The target is a type III secretion system chaperone from Bordetella.

Target sequence: MNQSMHPVIADYVARHGITVPEPFRGRVTVVVDERYRVHLQAAGENAVAMICRLASLPAGGATRDQWLLNVGKLALGTVSMCPASCVIDPNENALWLQHILTPGEGISLDESMGQFVNALSFWTGALPRQA

Starting binder sequence: SLKSFLVVIKFKQNGKKQVAPTGVYMKSLDDLKEELKELKKSHKKKGIIIYGVEILELKGEFQLPKEDDDDDEDEDVSDVLLRAALESYRN

Predicted starting complex, target first:
Amino acid sequence: MNQSMHPVIADYVARHGITVPEPFRGRVTVVVDERYRVHLQAAGENAVAMICRLASLPAGGATRDQWLLNVGKLALGTVSMCPASCVIDPNENALWLQHILTPGEGISLDESMGQFVNALSFWTGALPRQA
Amino acid sequence: SLKSFLVVIKFKQNGKKQVAPTGVYMKSLDDLKEELKELKKSHKKKGIIIYGVEILELKGEFQLPKEDDDDDEDEDVSDVLLRAALESYRN
Repeated sequence: MNQSMHPVIADYVARHGITVPEPFRGRVTVVVDERYRVHLQAAGENAVAMICRLASLPAGGATRDQWLLNVGKLALGTVSMCPASCVIDPNENALWLQHILTPGEGISLDESMGQFVNALSFWTGALPRQA
Repeated sequence: SLKSFLVVIKFKQNGKKQVAPTGVYMKSLDDLKEELKELKKSHKKKGIIIYGVEILELKGEFQLPKEDDDDDEDEDVSDVLLRAALESYRN
């Protein structure tokens, strides 16, 4: 059956006039700055995930391993600057940026979205070039 | 092959304690520990004190079978495991 939308996401969608395709499949995609496709979805009962695809992984083997090692070093080196985490989706062979927000704990979804987009801008510019 | 880790960095910046979870791939736990030692040094030069690190190795992903007529949103098993680990950091 269709899943109901998390109230925080529903409020954001309404306030920003975002069209949600029917049927609701548990994810709302928001295009920010005409370039970032940020996915919003429930993360358990009380939290919202913001997720955006950063890059395709290089072809397998040593090149991919080295690329992932370099990404890991960058992620560790910047943990104090970015509230978001890099994650790997092996099914889509892709690197994603993810942030989990618990609403009502000091920062709104609007503010968190701004911080997330800043992180996207940083990662888009900082990712190692594929060899 | 690489191992997948979730690393939770606990640090203090400008007098405030913060927690930053991040996912990384490394060849081994030992390699990860070496990177974390360098991370502690580089952040100390910036006035950022790392006072704790929690490391969780992610062993795999298991996708539950779907029933034929169930169109409810499926929660990704890897997302559930990651969220459970992240929630443990909130104390």

All structures here are computed, and every statement about binding rests on a prediction, not a measurement.

What happens when the starting binder changes I to V at position 9, in strand 1, and R to K at position 83, in helix 2?

Prediction: Expected binding is essentially unchanged. Both mutations are conservative, and neither design can be placed reliably on the target. The starting design remains the current lead.

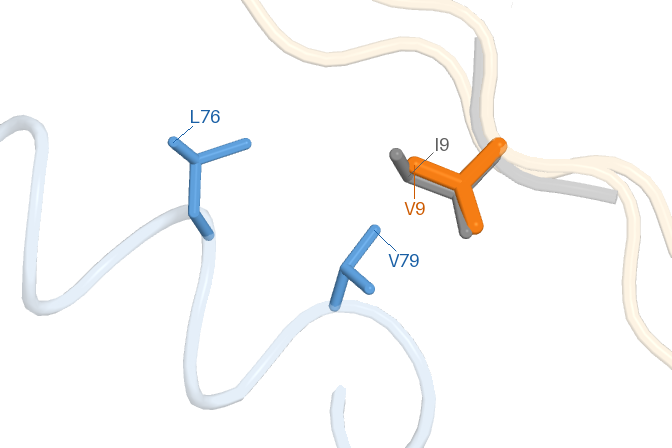
I to V at position 9 near target L76 and V79, with the old side chain gray, the new one orange and target residues blue. Here and below, any dashes link polar atoms that lie close in one sampled model; a bond that most other predictions lack is treated as absent in the text.

What about L to G at position 32, in helix 1, with R to F at position 83?

Prediction: This candidate is expected to be a weaker binder and is set aside. Its placement is also uncertain, so contacts offer no explanation, though glycine may destabilize the helix.

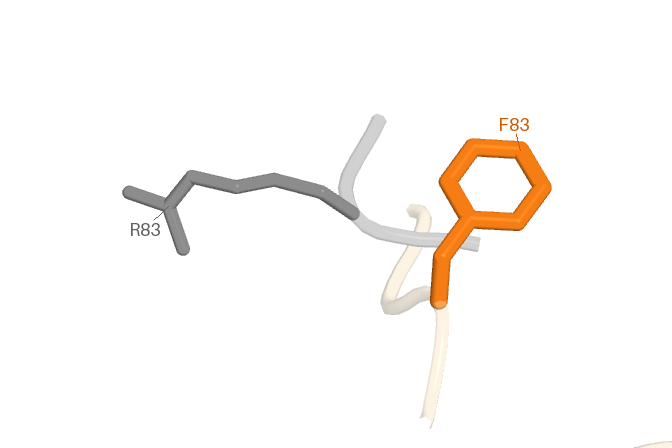
R to F at position 83, with the old binder overlaid on the new pose and no target residue close enough to draw.

How does H to Q at position 43, in helix 1, fare?

Prediction: The predicted effect is negative, so H43 stays. Glutamine can still form hydrogen bonds but lacks the ring; without a trustworthy pose, the cause is unclear.

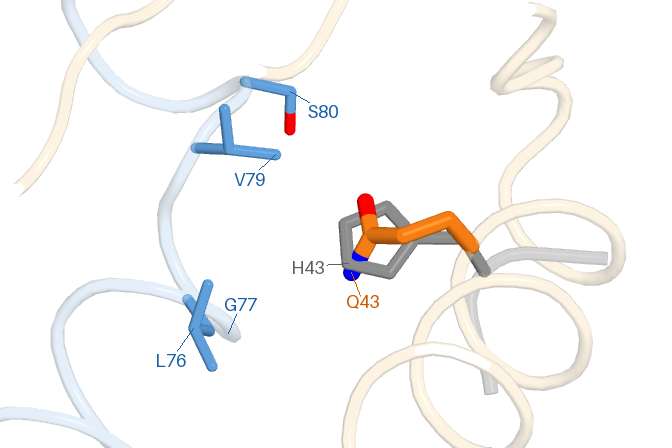
H to Q at position 43, beside target L76, G77, V79 and S80.

What follows from M to F at position 26, in strand 2, and L to M at position 39, in helix 1?

Prediction: Predicted binding is stronger, and this candidate becomes the current lead. A well-defined pose appears: binder F26 lies against target L69, G72, K73 and L76, and binder M39 also meets L76. Glycine leaves room on the target helix that plausibly suits a flat ring, but the two mutations cannot be credited separately.

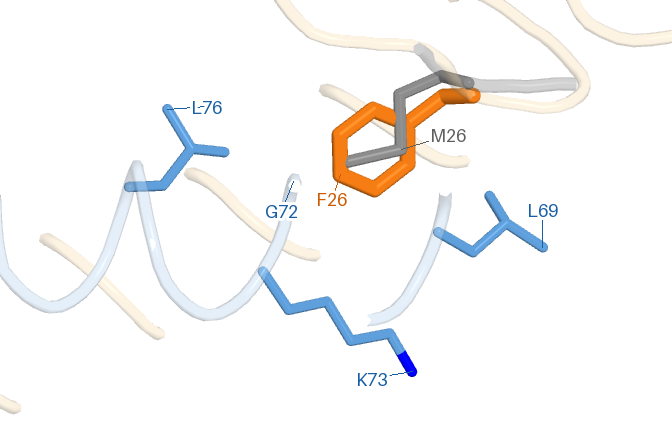
M to F at position 26, with target L69, G72, K73 and L76.

Does L to F at position 82, in helix 2, make a difference?

Prediction: The computed effect is neutral, and L82 is kept. The leucine touches target A43, A49, Q98 and I100, whereas the phenylalanine meets target V87 in a shifted pose. One hydrophobic contact site seems to substitute for another.

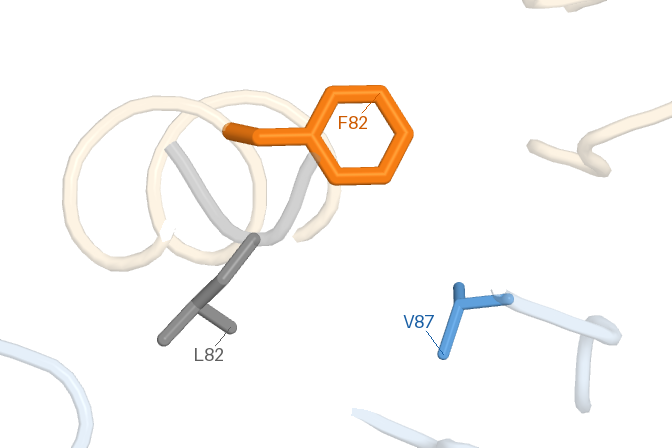
L to F at position 82 and target V87, with the old binder overlaid on the new pose.

How does I to L at position 9 fare alongside Q to F at loop position 63?

Prediction: The pair is computed to be unfavorable and is dropped. Binder residue 9 touches target V79 either way, and residue 63 has no lasting contact in either form, so the contacts leave the loss unexplained.

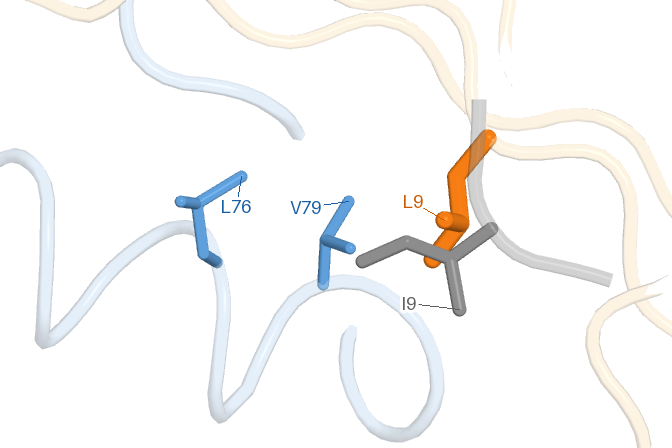
I to L at position 9, next to target L76 and V79.

What comes of L to Y at loop position 2 and Y to L at position 25, in strand 2?

Prediction: Predicted binding is weaker, so the current lead stands. Binder L2 rests on target D65 and L68, and binder Y25 on target L68 and I88; after the swap, the pose becomes uncertain. Tyrosine may crowd the first site, or leucine may underfill the second.

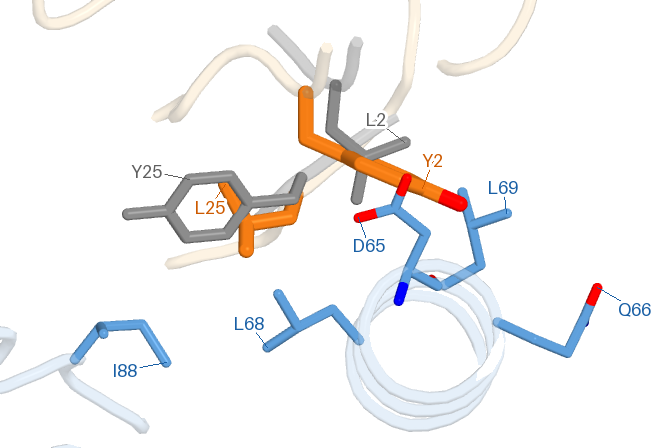
L to Y at position 2 and Y to L at position 25, overlaid on the earlier pose with target D65, Q66, L68, L69 and I88.

And I to W at position 9 with V to A at position 24, in strand 2?

Prediction: The predicted effect is strongly negative, and neither is kept. Binder I9 contacts target V79, and binder V24 covers target G72 and L76, but the candidate has no reliable placement. Excess bulk at 9 or lost hydrophobic surface at 24 could be responsible.

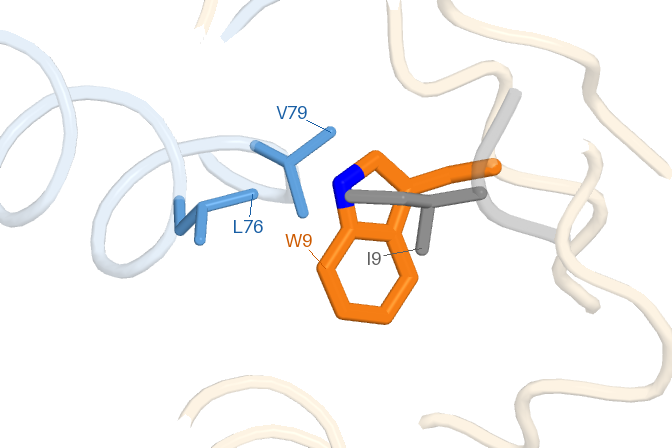
I to W at position 9, near target L76 and V79.

What does I to L at position 9 do alone?

Prediction: Expect a weaker binder, so I9 stays. Leucine still meets target V79, and binder E61 even gains contact with target P90, so the contacts do not explain it. Isoleucine's beta-branched shape may suit the strand better. This mutation could also account for the earlier loss alongside F63.

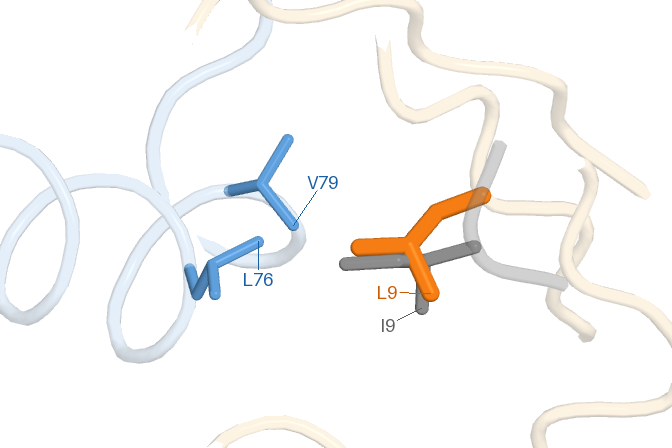
I to L at position 9, shown with target L76 and V79.

How does the binder respond to H to W at position 43 and L to Y at position 82?

Prediction: Predicted binding is much weaker, and the pair is discarded. Binder H43 sits against target G77 and hydrogen-bonds to target S80, while binder L82 occupies the patch around target I100. With the larger rings, the pose is no longer dependable. Phenylalanine is tolerated at 82, which casts suspicion on tryptophan, though tyrosine's hydroxyl could also matter.

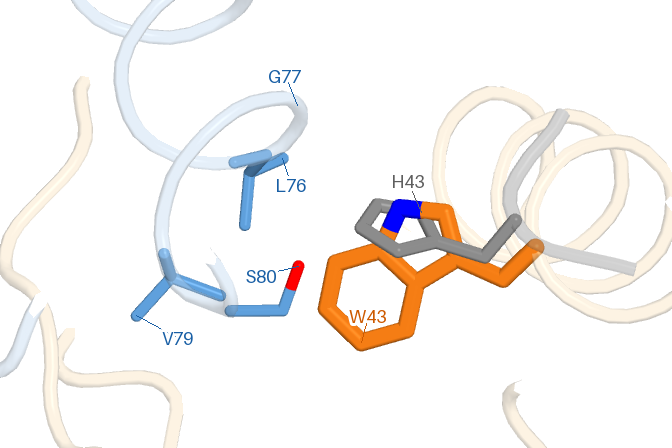
H to W at position 43, with target L76, G77, V79 and S80.

What is the effect of Q to N at position 13, in strand 1, and L to D at position 81, in helix 2?

Prediction: Computed binding is about the same, and the current lead is retained. Binder Q13 only grazes target S80, and binder L81 touches target V87; neither replacement holds a contact. The pose shifts and binder L82 leaves target I100, suggesting these contacts are dispensable here.

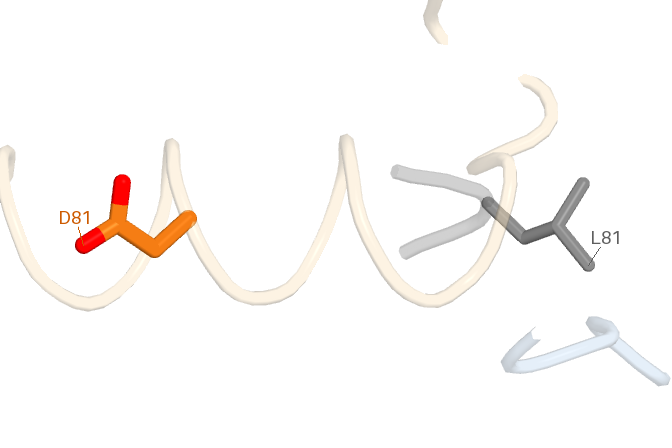
L to D at position 81, with the old binder overlaid on the new pose and no target residue within drawing range.

What if helix 1 takes E to D at position 35 and L to G at position 36?

Prediction: This is computed to be highly unfavorable and is not carried forward. Binder E35 lies along target K73 and L76, and binder L36 also presses on L76. The candidate has no settled pose, perhaps because shorter side chains uncover that leucine and both favor a helix less.

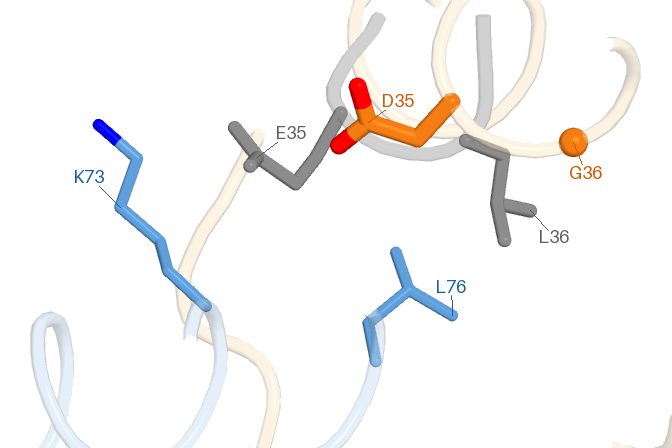
E to D at position 35 and L to G at position 36, with target K73 and L76.

How do T to E at position 22, in strand 2, and K to R at loop position 27 fare?

Prediction: The predicted effect is positive, making this the current lead. Binder T22 only brushes target A75, L76 and S85, whereas E22 sits firmly against them and V79, probably using its longer carbon stem. Binder R27 reaches target L69, where lysine has no stable contact. Either mutation may contribute.

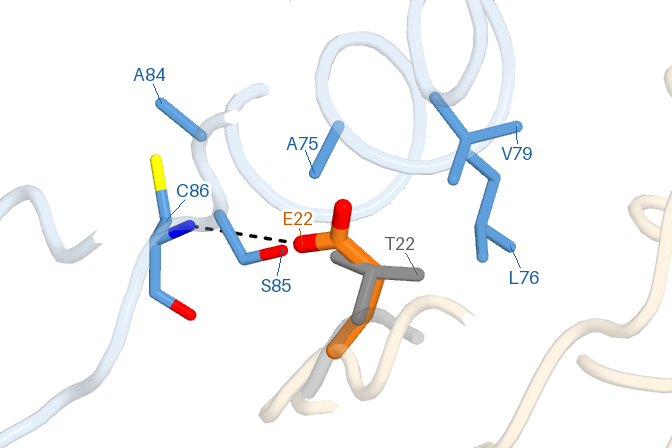
T to E at position 22, among target A75, L76, V79, A84, S85 and C86.

What does L to P at loop position 64 bring?

Prediction: The candidate is expected to be a stronger binder and becomes the current lead. The leucine has no persistent contact, the proline merely skims target N91, and binder L86 loses target I100. Contacts hardly explain the gain; proline may help by restricting the loop.

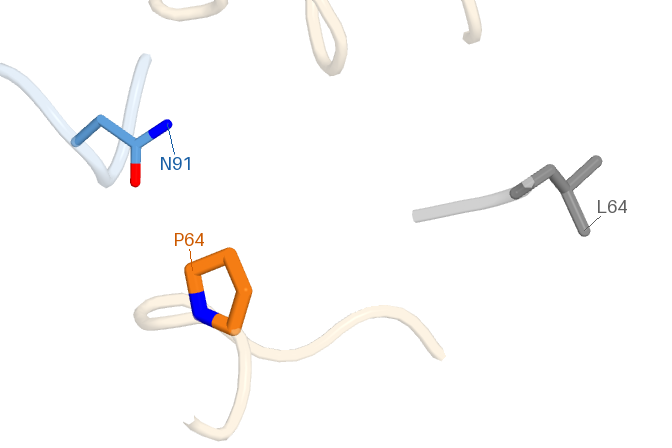
L to P at position 64 and target N91, with the old binder overlaid on the new pose.

What happens with E back to T at position 22 and M back to L at position 39?

Prediction: Predicted binding is weaker, so E22 and M39 stay. The glutamate's close fit against target A75, L76 and V79 gives way to glancing contacts. Binder L39 keeps target L76 and adds G77, but the pose shifts and binder H43 loses G77. Longer side chains seem preferable at one or both positions.

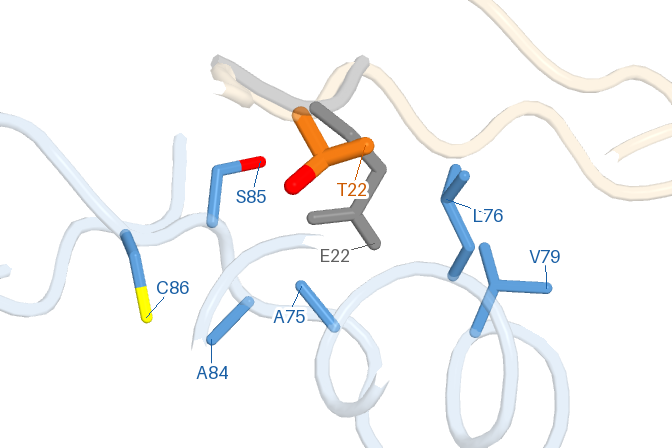
E to T at position 22, with target A75, L76, V79, A84, S85 and C86.

How about V to H at position 24 with L to K at position 36?

Prediction: Expect a far weaker binder, leaving the current lead in place. Binder V24 and L36 both meet target L76, with V24 also over G72, and the candidate cannot be placed with confidence. A polar ring and a charge probably suit this greasy surface poorly.

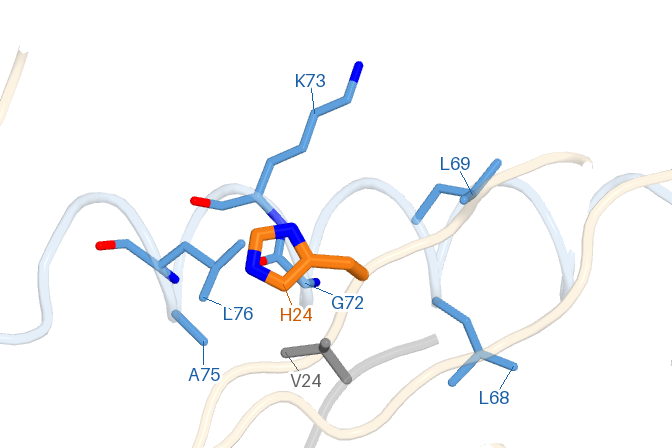
V to H at position 24, overlaid on the earlier pose with target L68, L69, G72, K73, A75 and L76.

What results from P to K at position 64 and L to V at position 82?

Prediction: The pair is computed to be favorable and becomes the current lead. Where proline just grazes target N91, binder K64 lies against target V87, D89 and W96 and forms a backbone hydrogen bond with target I88, despite the like charge of target R27 nearby. Binder V82 adds target I100 to leucine's contact with A43.

As the pose shifts, binder F62 also bonds to the backbone of target I88, and binder E61 touches I88 and forms a salt bridge with target R64. Binder L2 loses target L69, and binder E22 loses target A75 and L76. The loop's pairing with a target strand plausibly outweighs these losses, since lysine has the backbone NH that proline lacks, but neither mutation is tested alone.

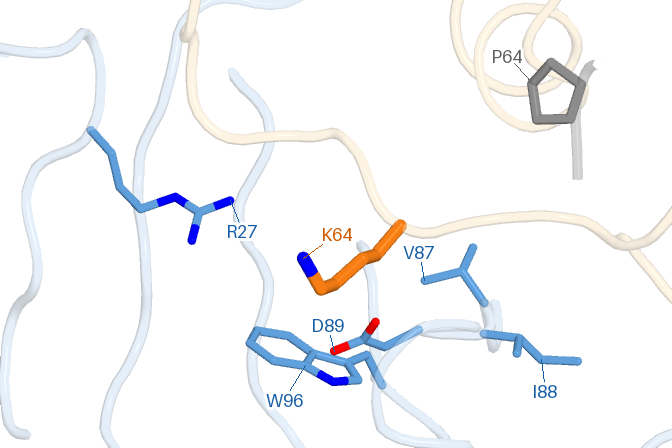
P to K at position 64 with target R27, V87, I88, D89 and W96, the old binder overlaid on the new pose.

What do R to K at position 27 and Q to T at position 63 do?

Prediction: Expected binding hardly changes, and neither is adopted. Binder R27 hydrogen-bonds to target Q66, while lysine holds no contact; binder residue 63 touches target P90 in both forms. That hydrogen bond therefore seems nonessential.

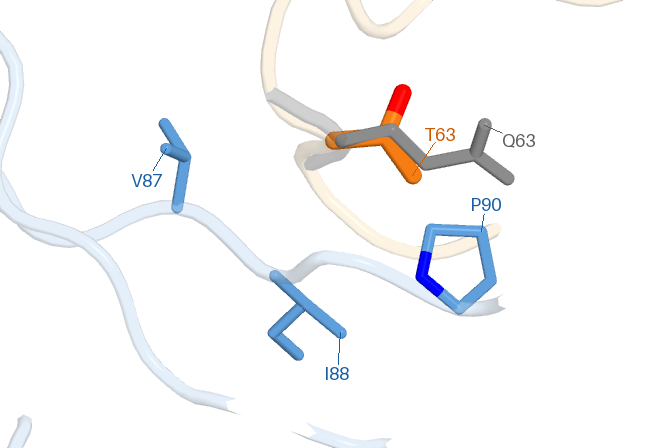
Q to T at position 63, near target V87, I88 and P90.

The best design overall is the current lead, carrying E22, F26, R27, M39, K64 and V82. It has a confidently modelled interface and is expected to be a far stronger binder than the starting design.

Final binder sequence: SLKSFLVVIKFKQNGKKQVAPEGVYFRSLDDLKEELKEMKKSHKKKGIIIYGVEILELKGEFQKPKEDDDDDEDEDVSDVLVRAALESYRN

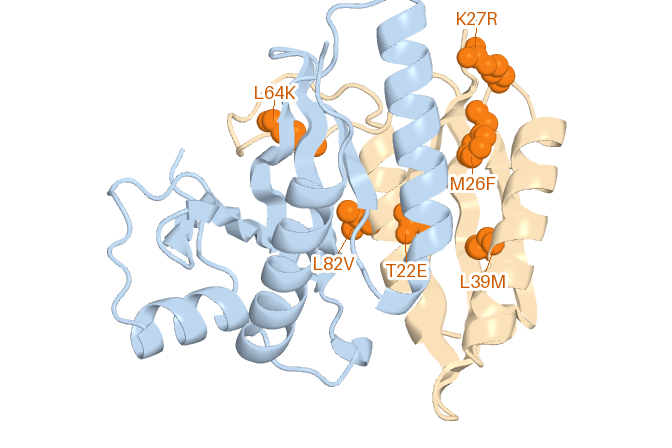
The whole final complex, with the target pale blue, the binder pale orange and side chains that differ from the start as orange spheres.

The predictions favor hydrophobic cover for the target helix around G72 and L76. Binder V24, F26, L36 and M39 provide it, helped by E35 and by Y25 against target L68 and I88. Nearby, they favor isoleucine over leucine at binder position 9 and long E22, both against target V79, and histidine at 43, hydrogen-bonded to target S80.

They also favor a loop at binder positions 61 to 64 that can pair its backbone with target I88 and offer an acidic side chain to target R64. Binder V82 and A85 add compact hydrophobic contacts at target I100, while positions 13, 27, 63 and 81 appear more forgiving.

On these predictions, avoid shrinking the hydrophobic side chains around target L76 or making them polar, introducing glycine into helix 1, and placing tryptophan at binder position 9 or 43. These warnings come from paired mutations, so each is less certain for a single position.